# Tuning a minibinder against ribosomal protein uS19

The target is small ribosomal subunit protein uS19 from Synechococcus sp.: MGRSLKKGPFIADSLLRKLEKQNDNDDKSVIKTWSRASTILPMMIGHTIAVHNGKSHIPVFITEQMVGHKLGEFAPTRTFKGHIKDKKGGR

The starting design is a 92-residue minibinder: GKLKELSDKELEKVVDEVYEEGQYEKDEDPKYILEDALDALVHYTGGAKISKKTLERFLKIFAKRYSKDPEEREYIIKQGKEYFEEHYVLEQ

Computed backbone of the complex, before any changes:
């Protein structure tokens, strides 16, 4: 496991509250947040969190391999156009 | 990003968008709305430092939207300053 197991990776209280309410209601509707700095926690797996990139909320489906990363990593603040296949799109 | 000075109308729009998009309950604890509003403000300015003046203007706008009671407004402004100083850097 990773070093993020020490006490208190950062998560915004407003985001945590929304997650706790959804878990209490067995609800997986999209959660909107502005907290790009929040750390993805195991309790988030299976949720869709729409993270603001400065212009709009970008939906991000949370998977196990994302745990420990920050939400903002998956909602880039810039839009790429016409260059998608220049990236290493394989594995 | 570079620092951007926002007009009062632009600051009001940030508060409006947070209320509109934030998925709040009728009697939502204002601290959650305030946190979202401050996080949103930082993104509108390019994710950089906010001047103390801009922060104070924003908090006054948010507090007026939240309540007509002067004591509640003062409380909200204090909470917003504390939250911002804990999580972000002010430009002096």
């Amino acid at each position: 496991m990773g070093r993020s197991l020490k006490k208190g990776p950062f998560i915004a209280d407003s985001l945590l509250r929304k997650l706790e309410k959804q878990n209490d209601n067995d609800d997986k509707s999209v959660i909107k947040t502005w907290s790009r700095a929040s750390t993805i926690l195991p309790m988030m797996i299976g949720h869709t969190i729409a993270v603001h990139n400065g212009k709009s909320h970008i939906p991000v489906f949370i998977t196990e391999q994302m745990v420990g990363h920050k939400l903002g990593e998956f909602a880039p603040t810039r839009t790429f156009k016409g260059h998608i296949k220049d990236k290493k799109g394989g594995r | 990003g570079k620092l951007k000075e926002l007009s009062d109308k632009e600051l009001e729009k940030v508060v409006d968008e947070v209320y509109e998009e934030g998925q709040y309950e009728k009697d939502e604890d204002p601290k959650y709305i305030l946190e979202d509003a401050l996080d949103a403000l930082v993104h509108y300015t390019g994710g950089a430092k906010i001047s103390k003046k801009t922060l104070e203007r924003f908090l006054k706008i948010f507090a007026k939207r939240y309540s007509k009671d002067p004591e509640e407004r003062e409380y909200i402004i204090k909470q917003g300053k504390e939250y911002f100083e804990e999580h972000y850097v002010l430009e002096q």

The site combines a target helix carrying D13, S14, R17, K18 and K21, a strand around K32, and loops bearing the aromatic F10 and W34. All structures and binding effects here are computed, not measured. Each mutant is compared with the reference, the best design so far.

## H to R at position 87

Problem: Does H to R at position 87 send binding up, down or nowhere?

Solution: Far up, in the prediction, and this mutant becomes the reference. Both side chains reach from binder helix 4 to the target's F10, so the contacts alone don't explain the gain. Arginine's long, positively charged side chain may suit the aromatic ring better.

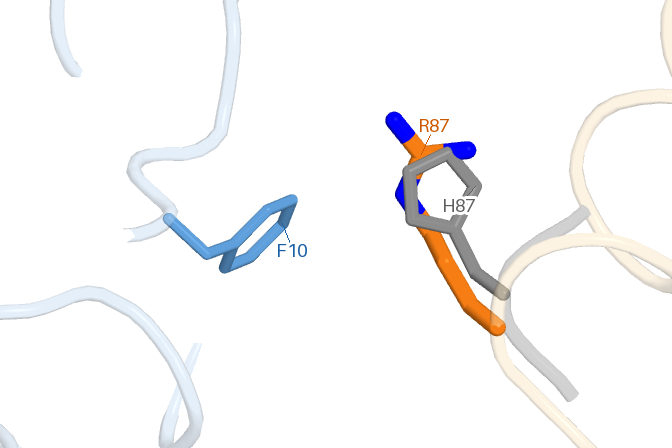
H to R at position 87, with the old side chain in gray, the new one in orange and target F10 in blue. The close-ups each come from a single predicted structure, whose polar contacts are dashed; the text counts only contacts that most of the models share.

## L to V at position 38

Problem: Would L to V at position 38 bind better or worse than the reference?

Solution: Worse, as modelled, so leucine stays. Neither residue keeps a lasting hold on the target, but binder E35 stops resting against target D13. Valine, a poorer helix former, may unsettle binder helix 2.

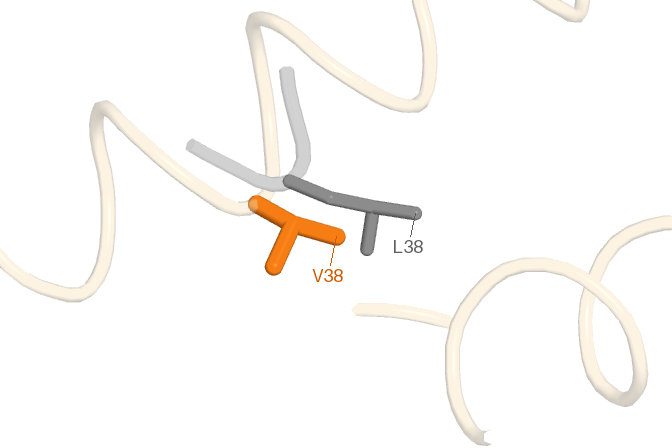
L to V at position 38, with no target residue near enough to draw.

## R to Q at position 87

Problem: Does R to Q at position 87 improve binding?

Solution: No, predicted binding falls. Glutamine still meets target F10, perhaps less favorably without the charge. Binder E21 also loses touch with target H57, and binder H43 loses its hydrogen bond to the backbone of target W34.

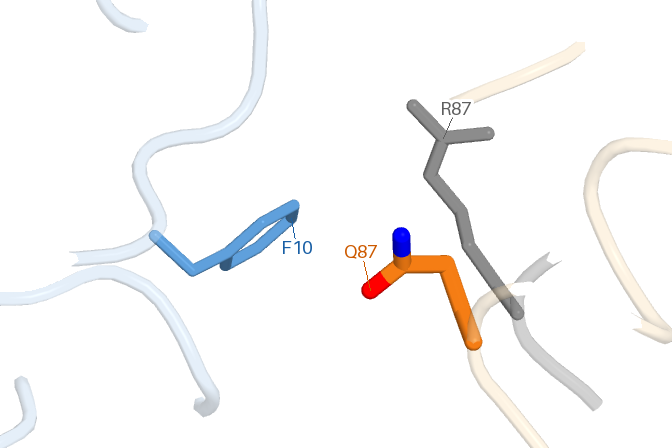
R to Q at position 87, beside target F10.

## E to S at position 35

Problem: Is E to S at position 35 a favorable change?

Solution: No, it is computed to be unfavorable. From binder helix 2, glutamate lies against target A12 and D13 and hydrogen bonds to S14 and the backbone of D13 and S14. Serine only grazes S14 and is probably too short to replace those bonds.

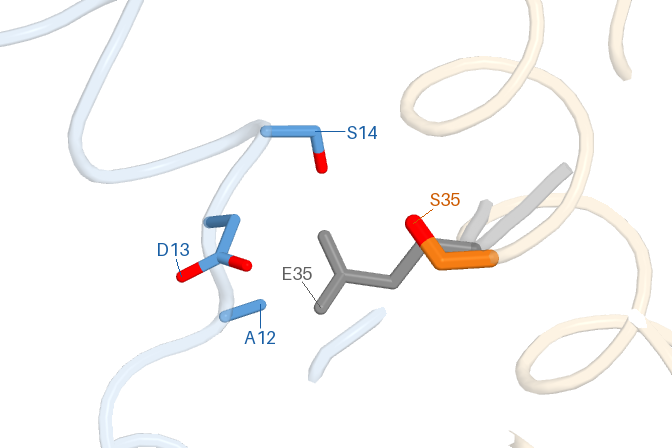
E to S at position 35, with target A12, D13 and S14.

## E to D at position 28

Problem: Does E to D at position 28 undermine what the reference does well?

Solution: Yes, it weakens predicted binding. Either acid in this binder loop forms a salt bridge with target R17, so the contacts leave the loss unexplained. The shorter aspartate may reach its partner less comfortably.

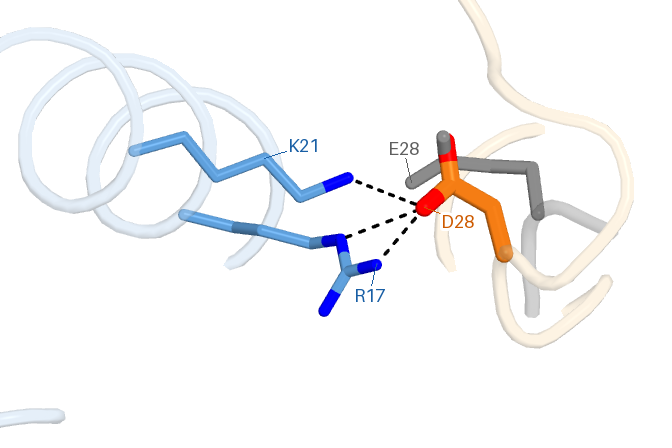
E to D at position 28, near target R17 and K21.

## D to E at position 36

Problem: Would you keep or drop D to E at position 36?

Solution: Drop it; modelled binding suffers. Aspartate in binder helix 2 hydrogen bonds to target S14 and leans on W34. Glutamate touches both, but trades the S14 bond for a salt bridge to target K18 and hydrogen bonds to T33 and the W34 backbone. Binder H43 loses its own bond to that backbone. New contacts need not add up to a better fit.

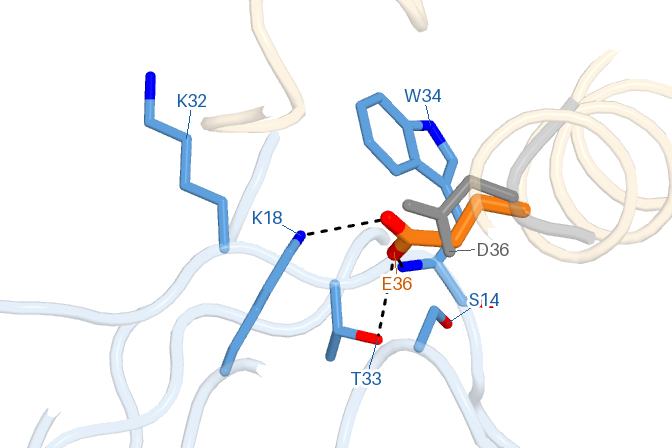
D to E at position 36, among target S14, K18, K32, T33 and W34.

## R to N at position 87

Problem: Up, down or flat: where does R to N at position 87 take binding?

Solution: Far down, by prediction. Asparagine only brushes target F10, where arginine rests against it. Binder D36 gains a salt bridge to target K18, apparently too little to compensate for the lost reach.

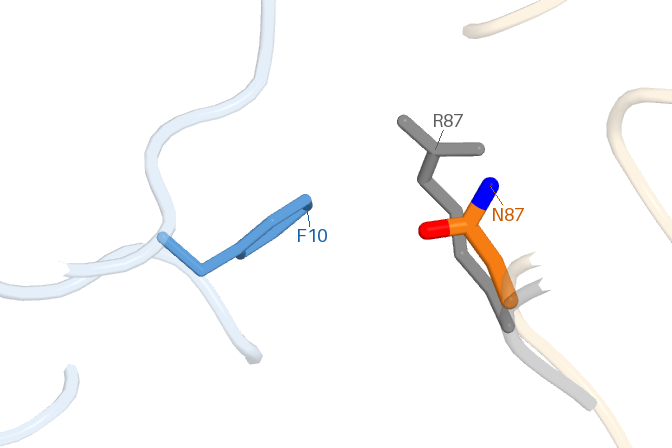
R to N at position 87, next to target F10.

## E to H at position 35

Problem: Is binding better or worse with E to H at position 35?

Solution: Worse than the reference, as computed. Histidine removes a negative charge near target D13 but hardly reaches that residue. Glutamate's hydrogen bonds seem worth more than relief from the repulsion.

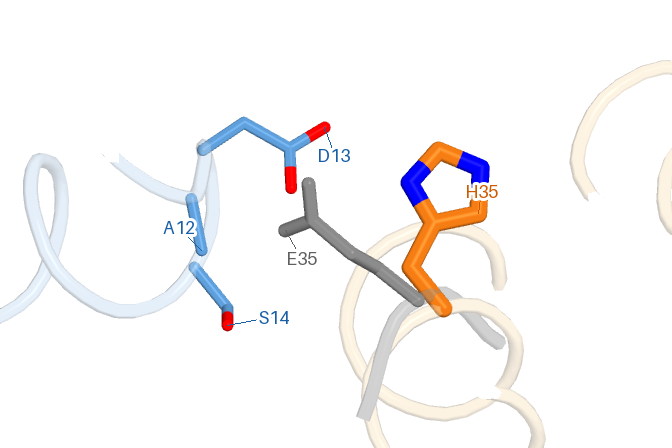
E to H at position 35, with target A12, D13 and S14.

## D to V at position 36

Problem: Quick question: does D to V at position 36 strengthen binding?

Solution: No, the prediction is far worse. The mutant cannot be placed reliably on the target, so its contacts are unknown. Valine's side chain cannot make aspartate's hydrogen bond to target S14, which may contribute.

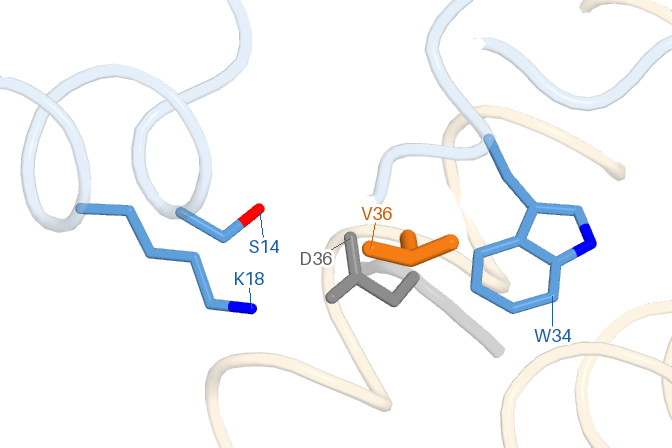
D to V at position 36, with target S14, K18 and W34.

## E to K at position 35

Problem: Could E to K at position 35 be called favorable?

Solution: No, it is predicted to be unfavorable. Lysine turns the repulsion with target D13 into a salt bridge, but gives up the hydrogen bonds to D13 and S14. As with serine and histidine, losing those bonds is the likely cost.

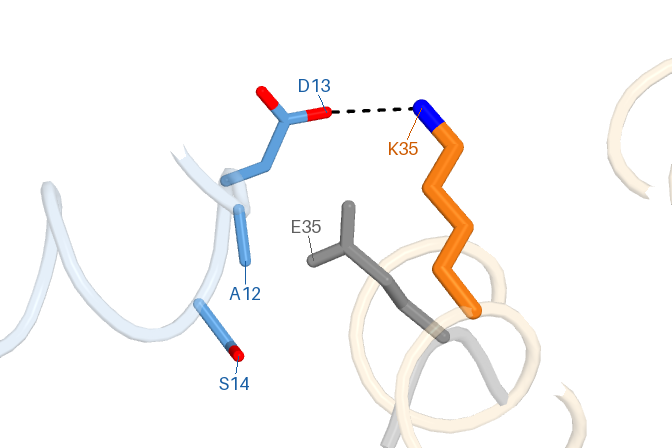
E to K at position 35, near target A12, D13 and S14.

## Y to D at position 32

Problem: Does Y to D at position 32 undercut the reference?

Solution: Yes, modelled binding drops sharply. Tyrosine in binder helix 2 spreads across target D13, S14 and R17. Aspartate touches the first two and pairs with R17, but brings negative charge beside D13. The binder repositions, and its E35 loses its fit against target D13 and its bonds to the target backbone. Both the missing ring and the new charge may matter.

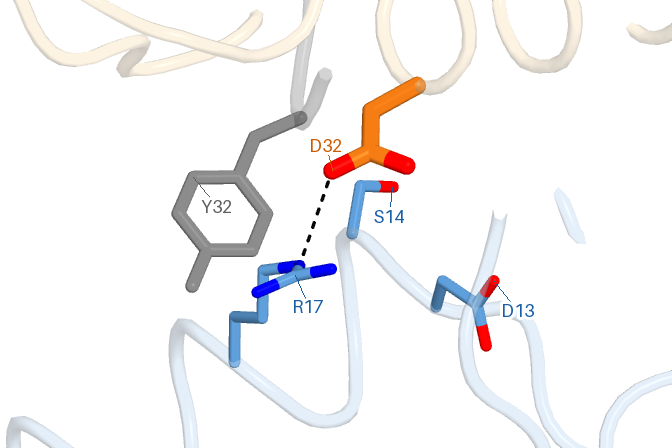
Y to D at position 32, with target D13, S14 and R17.

## V to F at position 18

Problem: Is V to F at position 18 one to keep or drop?

Solution: Drop it; predicted binding suffers badly. Valine in binder helix 1 nestles against target W34, while the mutant yields no trustworthy bound arrangement. The phenyl ring may be too bulky for the space.

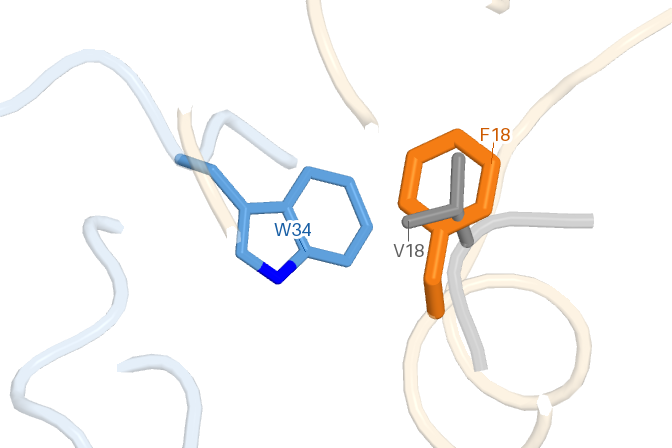
V to F at position 18, beside target W34.

## H to L at position 43

Problem: Does binding go up, go down or stay flat with H to L at position 43?

Solution: Up, as computed, and L43 joins R87 in the new reference. Histidine in binder helix 2 touches target R36 and hydrogen bonds to the W34 backbone. Leucine gives up that bond, keeps R36 and adds target H52, N53 and G54. Binder Y44 now engages target W34 and H52, although binder E21 leaves target H57. Broader packing plausibly outweighs the losses.

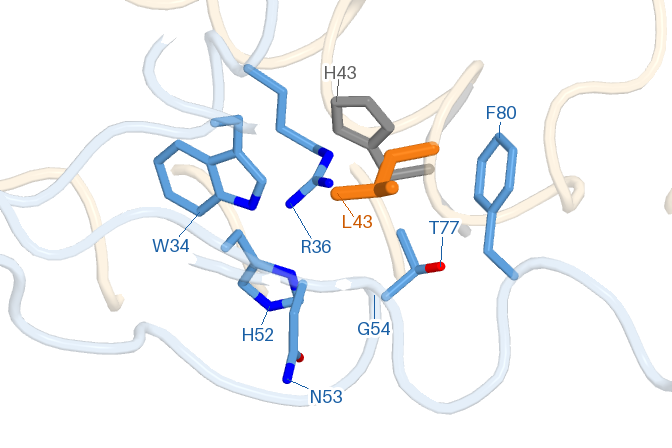
H to L at position 43, among target residues including W34, R36, H52, N53 and G54.

## Y to K at position 44

Problem: Would Y to K at position 44 bind better or worse?

Solution: Neither; the prediction is about the same, and the reference keeps tyrosine. In binder helix 2, it touches and hydrogen bonds to target W34 and H52, whereas lysine finds no regular partner. The contacts don't explain the tie, but Y44 appears dispensable.

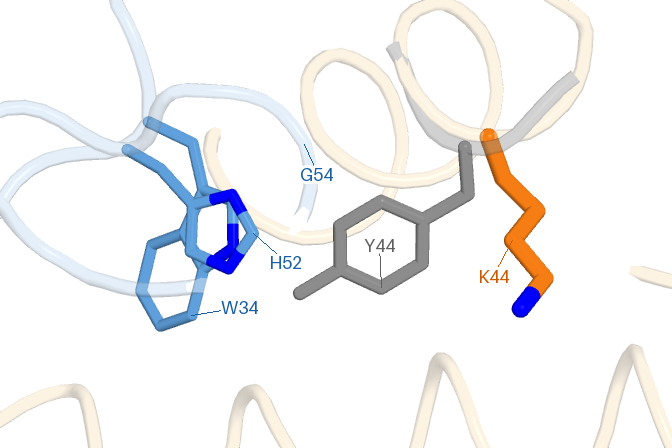
Y to K at position 44, with target W34, H52 and G54.

## R to H at position 87

Problem: With binder L43 in place, does R to H at position 87 help?

Solution: No, it is expected to bind worse. Histidine still contacts target F10, but the binder sits differently, and its E35 loses contact with target A12 and a hydrogen bond to S14. The preference for arginine holds in both backgrounds.

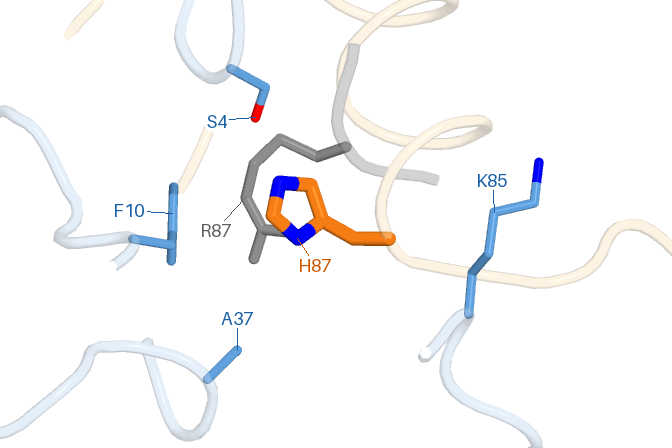
R to H at position 87, with target S4, F10, A37 and K85.

## E to N at position 25

Problem: Is E to N at position 25 good for binding?

Solution: No, the modelled effect is unfavorable. Glutamate in this binder loop forms a salt bridge with target K21. Shorter, neutral asparagine merely skims that lysine, suggesting that the charge pair is useful.

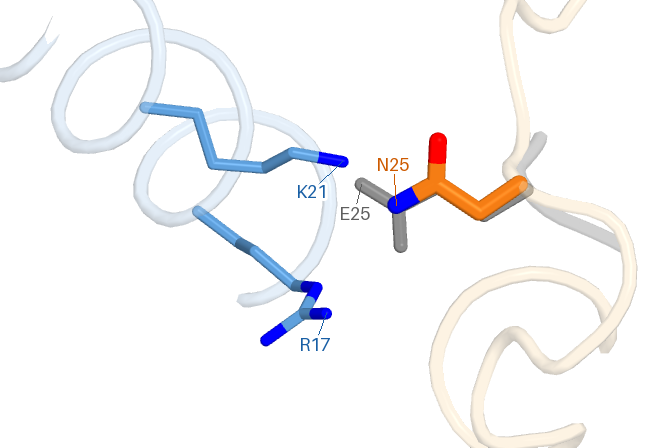
E to N at position 25, near target R17 and K21.

## R to V at position 87

Problem: Does R to V at position 87 set the reference back?

Solution: Yes, predicted binding declines. Valine retains contact with target F10, joined by binder Y83, while binder E21 swaps its salt bridge to target K32 for contact and a hydrogen bond with H57. Nonpolar contact with F10 does not seem to replace what arginine offers.

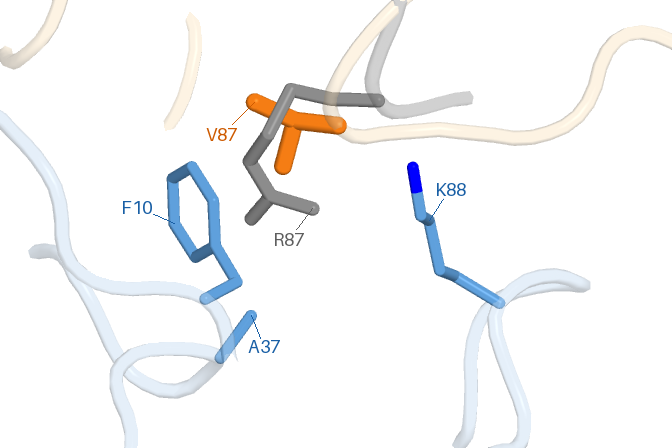
R to V at position 87, with target F10, A37 and K88.

## Q to I at position 23

Problem: Should Q to I at position 23 be kept or dropped?

Solution: Dropped; computed binding is far worse. From a binder loop, glutamine hydrogen bonds to the backbone of target V30 and K32 and lies along I31 and K32. Isoleucine only touches K32, and its inability to form those bonds is the likely problem. Binder E25 settles against target K21, but binder E35 loses target A12 and a bond to S14.

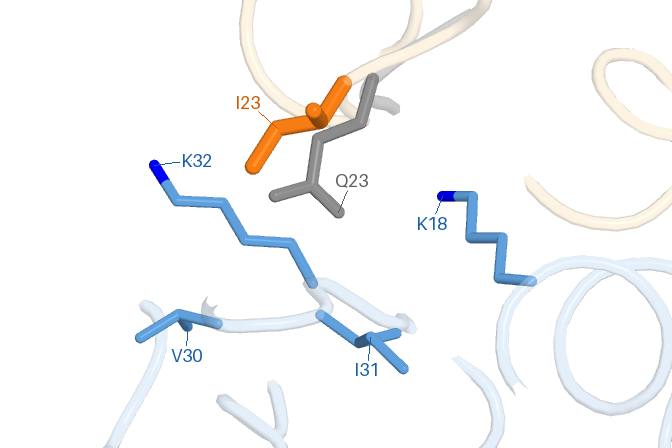
Q to I at position 23, with target K18, V30, I31 and K32.

## The final design: H to R at position 87 and H to L at position 43

The best design carries these two mutations: GKLKELSDKELEKVVDEVYEEGQYEKDEDPKYILEDALDALVLYTGGAKISKKTLERFLKIFAKRYSKDPEEREYIIKQGKEYFEERYVLEQ

It is predicted to bind far better than the starting design, with a confidently modelled interface.

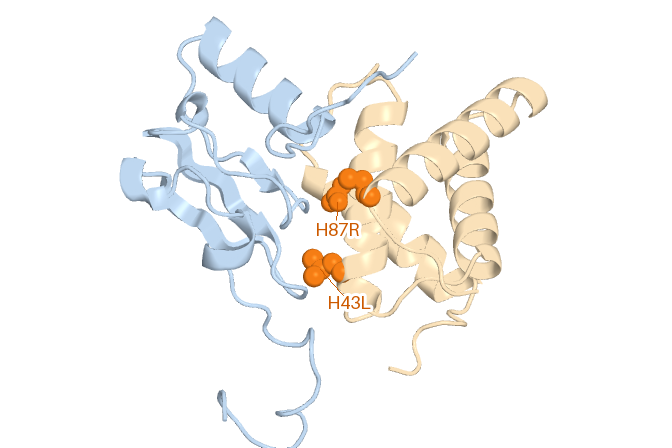
The final complex, with the target in pale blue, the binder in pale orange and its mutated L43 and R87 side chains as orange spheres.

## What this target wants

The predictions favor arginine at binder position 87 against target F10, over histidine, glutamine, asparagine or valine. At binder position 43 they favor leucine, which reaches target R36 and H52 through G54.

They also favor polar side chains of the right reach: binder Q23 and E35 for hydrogen bonds to the target backbone, D36 for target S14, and glutamates at binder positions 25 and 28 for target K21 and R17. Binder Y32 supplies a broad ring against the target helix, and V18 a compact partner for target W34. Binder position 38 does better with leucine than valine, while 44 tolerates lysine.

The changes to avoid, by these predictions, are a bulky ring at binder position 18, nonpolar replacements at 23 or 36, aspartate at 32, and altering the length of the acids at 28 or 36. Binder E35 is best left alone despite the nearby target D13, since even a new salt bridge does not make up for replacing it.